Swaps in a minibinder against a Bacillus sporulation protein

The target is a sporulation protein from Bacillus sp. HMF5848.

Target sequence: MMLWNYMSFSKIGTARVDLILPKDTYSPGDIIKGYYFIVGGARKQQVNRIESDFILFNQTEGTKKVIDFTTILTSKMITSAEENTFPFAFKIPFDIPFSSNDVSYYFHTRIAFHKGIESKDQDSIIIV

Starting binder: MVEVKIDDEGNYYADIEIPETGKILRFYLIKKEDGDEVLQVVPPGKDVTIKQLEKAGKKALKEIEKVKKEEEQ

This is the structural model for those sequences.
């Protein structure tokens, strides 16, 4: 058996995910409401999870820290090339630093299918 | 007993305790425009595994569906 099933890293025919946010600037304590936009890959696949990690990147130290995350649990079957949306909501913690030259924030999004994880996306935001 | 509530937007939710950590996760049942339903989880922090999350989600969905059926009588 070929390993092509296992080679899912953004290959031709891989499902895609975008996190769509209404704006790029928020404050601590805000609730972000947006959606995930998904386009099915070459094969029909069952989506089990859509996860976004909220990450602080310290540019001076070159370090990353997952502040928190959010998850959609589903069993939706996405057919080939099918376009679908899923809800996104995230509450920004109160006790985080503002964005600066040293501190930046982004969401890192993944789709977990029944048989594996594929498709990644990153979305930067500014905390003021 | 898991208590099922409804938020200001009309979404059912349930708080589920993770036995291994004692952490409580909130699961919202969100109805999409196409009629499908998904669970949305309030961010649980870094000490909850994906397996624990999925198990808690199944429990939340079961309890929410039970309450929904009782209210439809």

All structures and outcomes here are computed predictions rather than measurements, and real binding may differ.

Is predicted binding tighter or looser after the binder swaps K32I and Q40D? Looser. In the starting design, K32 hydrogen-bonds to the target's N84 and T85 backbone, while Q40 rests against the target's I72 and A89. Isoleucine cannot make those bonds, and aspartate may bring unwelcome charge to a nonpolar patch, but the model cannot place this candidate reliably.

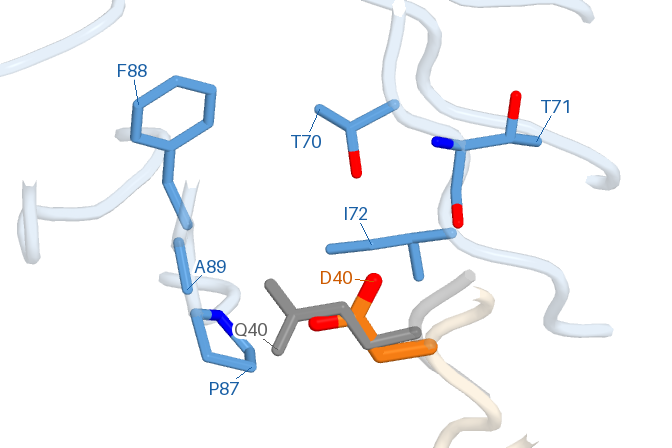
Q40D near target I72, P87 and A89, with the old side chain gray, the new one orange and target residues blue. In every panel, a dashed line is a polar contact in that particular model; some don't hold up in repeat predictions, and the text doesn't count them.

Are V41P and E54K tolerated without loss of predicted affinity? No, affinity is lost. The V41 backbone bonds to target T70 and T71, and E54 forms a salt bridge with target R49. The new arrangement is uncertain, but proline lacks the amide hydrogen used in strand pairing, and lysine could repel the arginine.

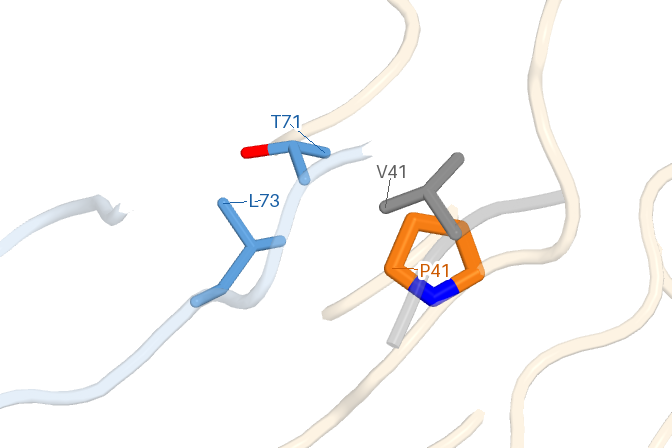
V41P beside target T71 and L73.

May I ask whether D36E and Q40Y are bad news for modelled binding? Yes, they are. Glutamate keeps the charge that pairs D36 with target K76, whereas tyrosine adds bulk beside target I72 and A89. Crowding is plausible, though there is no dependable structure to confirm it.

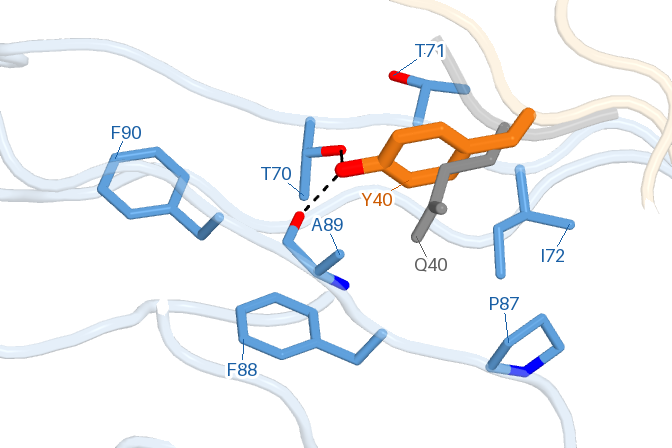
Q40Y near target I72, A89 and F90.

Do Q40M and L53T affect how well the binder is expected to bind? They don't appear to, so the starting design remains the current lead. Methionine keeps glutamine's contacts with target I72 and A89 and adds target P87 and F88. Threonine gives up leucine's contact with target T71 and only grazes target L73. A gain and a loss may cancel.

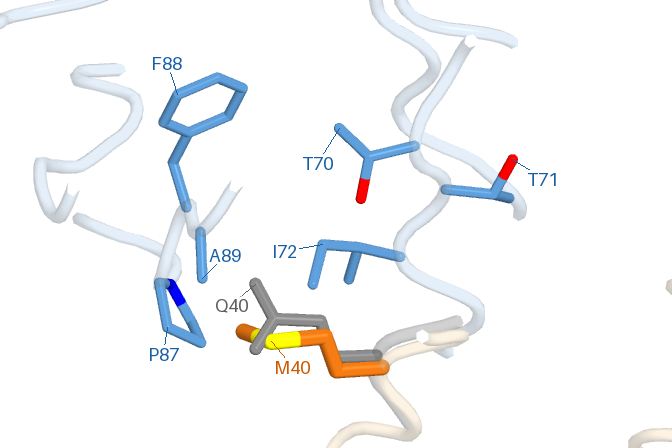
Q40M with target I72, P87, F88 and A89.

Tighter or looser in the prediction after D36E, Q40Y and V41A? Looser, with no trustworthy placement. V41 bonds to target T70 and T71 through its backbone, which alanine could also do in principle, but trimming this side chain does not rescue the other two swaps.

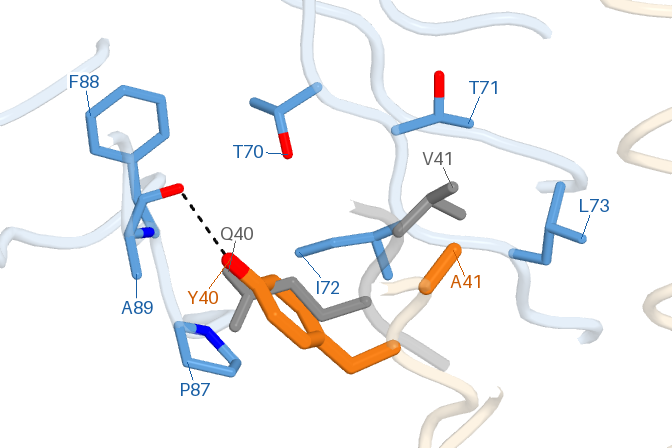
Q40Y and V41A near target T70, T71, I72 and L73.

Can the binder take D36E and V41N without losing predicted affinity? Yes, and affinity even improves, making this the current lead. E36 keeps the salt bridge to target K76 and adds a hydrogen bond to target T74, probably through its longer reach. N41 preserves the backbone bonds to target T70 and T71. Elsewhere, the binder's K46 gains a backbone hydrogen bond to target D68, and its Q40 loses contact with target A89. Neither swap can be credited alone, but Q40Y now looks the likelier culprit in the earlier D36E candidates.

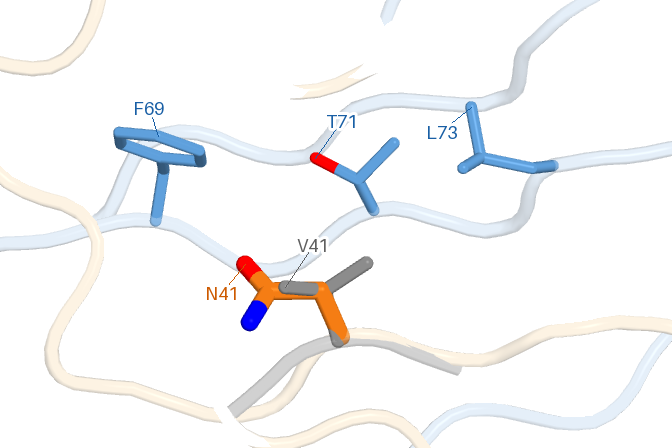
V41N beside target F69, T71 and L73.

Are I30Y, Q40Y and I50L bad news for computed binding? Yes, very bad news. In the current lead, I30 lies against target P87, Q40 touches target I72 and bonds to the P87 backbone, and I50 leans on target R49. Two tyrosines may overcrowd the area around P87, though their positions are unresolved.

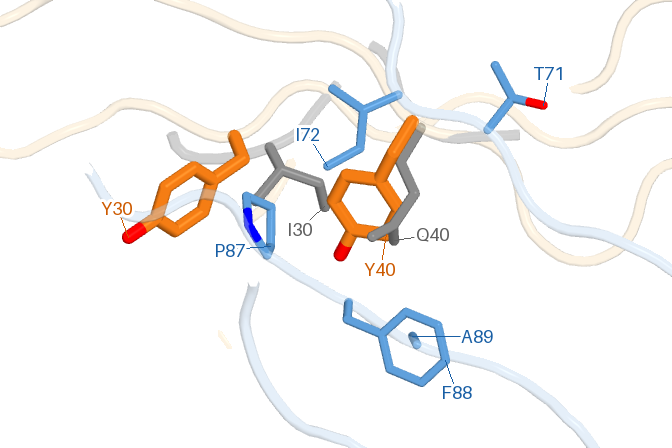
Q40Y and I30Y near target I72, P87 and A89.

Tell me, do Q40M, P44E and E54D affect binding? They seem to: predicted binding weakens greatly, and the model settles on no clear complex. P44 only brushes target D68, but a glutamate there could repel it, and aspartate may be too short to keep E54's bridge to target R49. Q40M, beside target I72, is less suspect, having appeared in a neutral candidate.

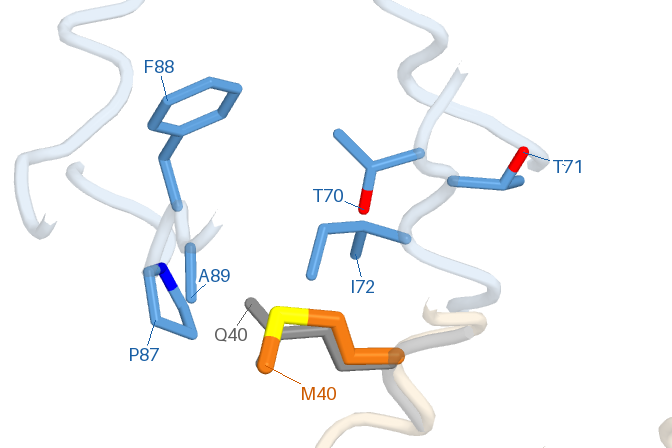
Q40M near target T71, I72 and P87.

Should we expect tighter or looser binding after I30T, E36K and E54Q? Much looser. The new contacts cannot be read, but the old ones suggest why. Threonine offers target P87 less nonpolar surface, lysine faces target K76 with a like charge, and glutamine cannot form a salt bridge with target R49.

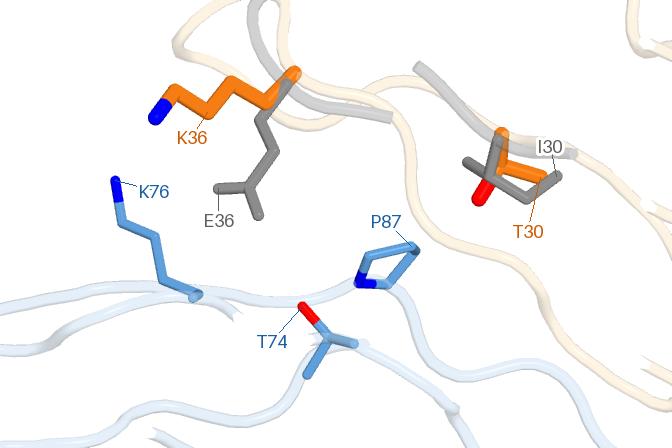
E36K and I30T with target T74, K76 and P87.

Does predicted affinity survive E9D and E36Q intact? No, it drops. The binder's E9 and E36 form salt bridges with target K33 and K76, respectively. Shortening one and neutralizing the other may weaken both links, although the binder's placement is in doubt.

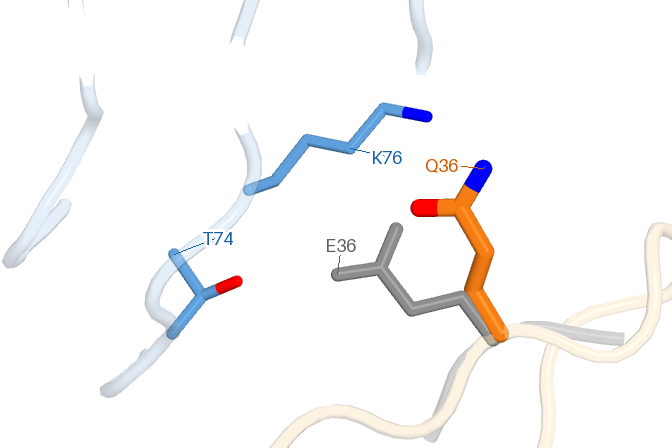
E36Q beside target T74 and K76.

Might I ask whether P43H, K46S and G57V are bad news in the model? Yes, predicted binding is far weaker. P43 nestles against target D68, T70 and F90, K46 has a backbone bond to target D68, and G57 skims target L73. Serine would remove a like charge near target K65, but histidine and valine may be too bulky. Without a reliable structure, the cause stays open.

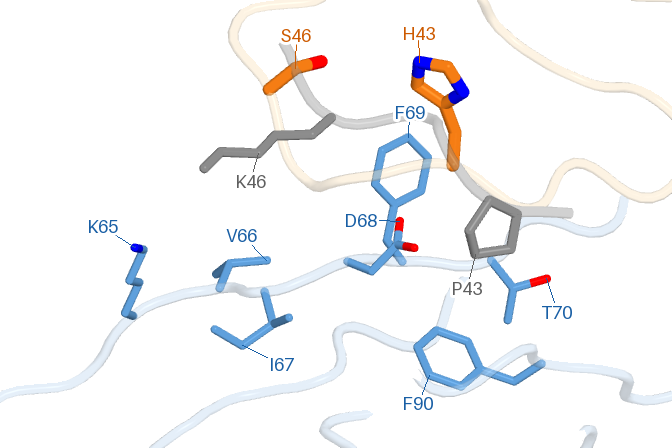
P43H and K46S near target K65, D68, T70 and F90.

Do Q40M, P43N and I50K change how the binder holds the target? They seem to: predicted binding improves greatly, and all three join D36E and V41N in the current lead. N43 hydrogen-bonds to target D68 and the K91 backbone, stays against target F90, and pairs backbone to backbone with target F69. Asparagine has the amide hydrogen that proline lacks, which may let the strand pairing extend. M40 lies on target I72 and A89, while K50 trades contact with target R49 for a salt bridge to target E51, despite the target's positive R110 nearby.

The binder's P44 also gains contact with target F69, while E36 and K46 lose their hydrogen bonds to target T74 and D68. Position 43 changes most visibly, but the credit belongs to the swaps together.

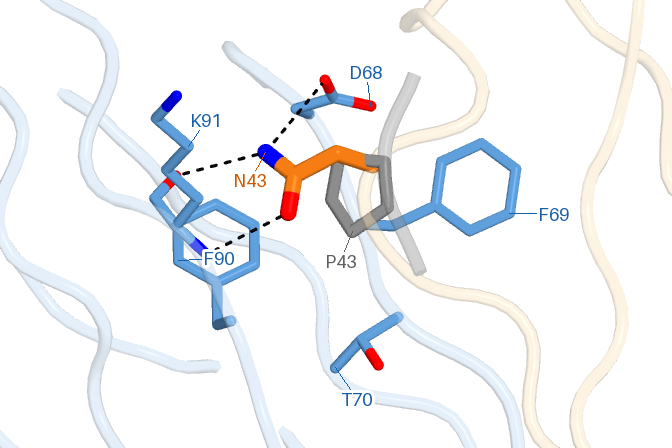
P43N with target D68, F69, F90 and K91.

Tighter or looser modelled binding after K32R, V38L and L39F? Far looser. In the current lead, K32 engages target N84, T85 and F86, V38 fits among target I72, T74, F86 and P87, and L39 pairs with target L73. Every swap adds bulk, perhaps too much, but the model offers no firm picture of the result.

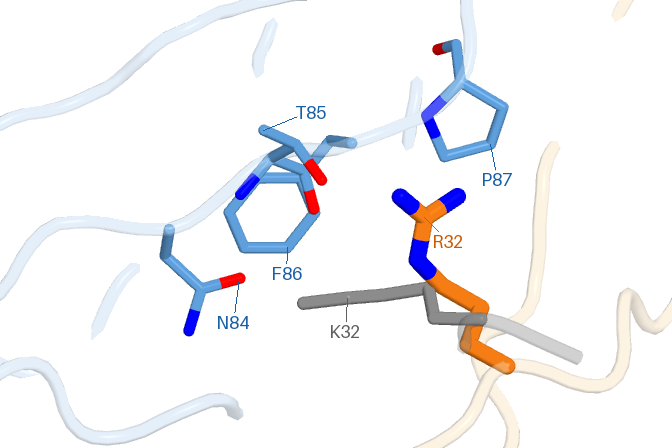
K32R, laid onto the earlier design's pose, near target N84, T85 and F86.

Are E9A and V38K tolerated at no cost to expected affinity? No, much of it is lost. Alanine gives up the salt bridge to target K33 and finds no stable partner. K38 still touches target I72, F86 and P87 but loses target T74, and its charge probably suits this nonpolar patch poorly.

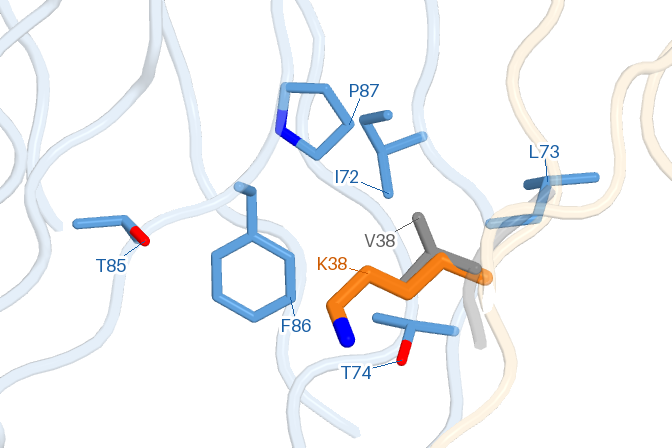
V38K among target I72, T74, F86 and P87.

Would L39F and L53S be bad news for binding? Yes, it is predicted to weaken sharply. F39 retains leucine's backbone bond and contact with target L73, while S53 touches target F69 instead of T71. The binder's K50 gains a salt bridge to target D53 and contact with target F69. However, binder E9 loses target K33, binder V42 leaves target A89, and binder N43 loses its backbone pairing with target F69. These scattered changes suggest that the binder shifts as a whole.

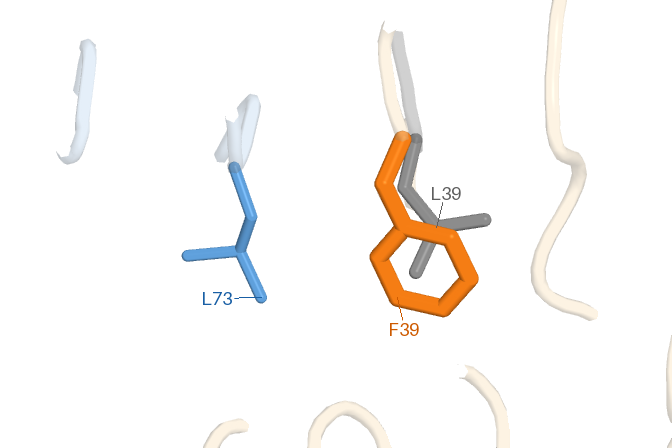
L39F beside target L73.

Can you tell me whether D34E, V38L and P44V affect binding? They seem to: computed binding is much weaker, and the docking is uncertain. D34 makes only glancing contact with target K76 and N84, V38 fills the patch around target I72 and F86, and P44 rests on target F69. Leucine at 38 again accompanies a large loss, hinting at limited room, though it is never tested alone.

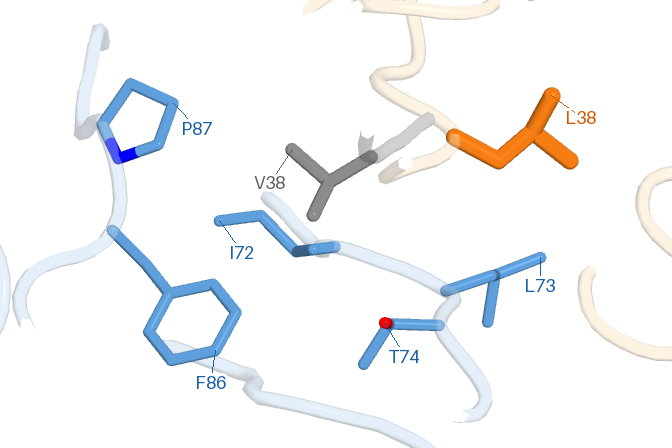
V38L among target I72, T74, F86 and P87.

Is the predicted grip tighter or looser after E9Q, K32L and N43Y? Much looser. Q9 merely grazes target K33, with no salt bridge. L32 touches target F86 and P87 but loses lysine's hydrogen bonds to target N84 and T85. Y43 holds no lasting contact where asparagine engaged target D68, F69, F90 and K91, and the binder's K46 now approaches the like-charged target K65. The lost polar links probably add up.

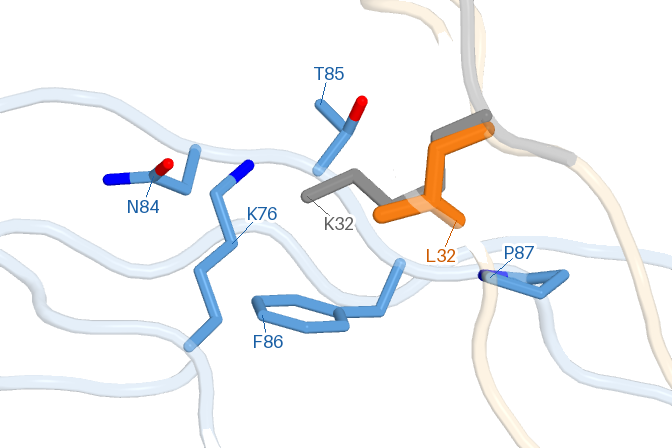
K32L near target N84, T85, F86 and P87.

Which design comes out best overall? The one carrying D36E, Q40M, V41N, P43N and I50K, which is predicted to bind far better than the start, with a confidently modelled interface.

Final binder: MVEVKIDDEGNYYADIEIPETGKILRFYLIKKEDGEEVLMNVNPGKDVTKKQLEKAGKKALKEIEKVKKEEEQ

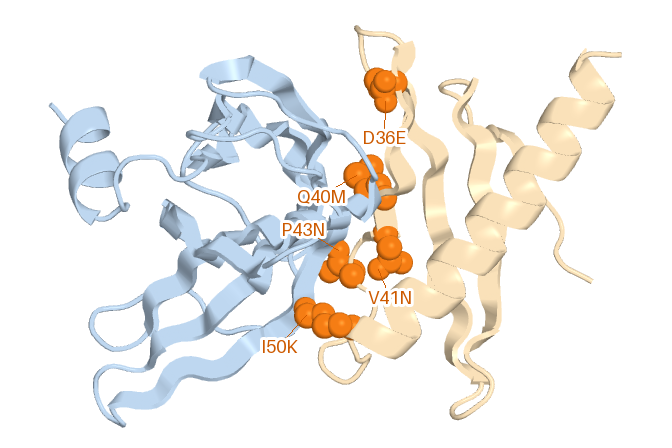
The whole final complex, with the target pale blue, the binder pale orange and side chains that differ from the start as orange spheres.

What does this target want from a binder? The predictions favor backbone pairing along its exposed strand, with binder L39, N41 and N43 matched to target L73, T71 and F69. Asparagine at 43 also supplies a compact polar side chain near target D68 and K91. For the target's nonpolar patch of I72, F86, P87, A89 and F90, they favor modest or flexible hydrophobic side chains: binder I30, V38, M40 and V42. Around this core they favor complementary charges, with binder E9, E36 and E54 facing target K33, K76 and R49, and binder K50 facing target E51. A hydrogen-bonding lysine at binder position 32 serves target N84 and T85.

Because every candidate combines swaps, the warnings are inferences. On the binder, the predictions disfavor proline at 41, tyrosine or aspartate at 40, aromatic rings at 39 or 43, extra bulk or charge at 38, and shortening, neutralizing or reversing the glutamates that form salt bridges.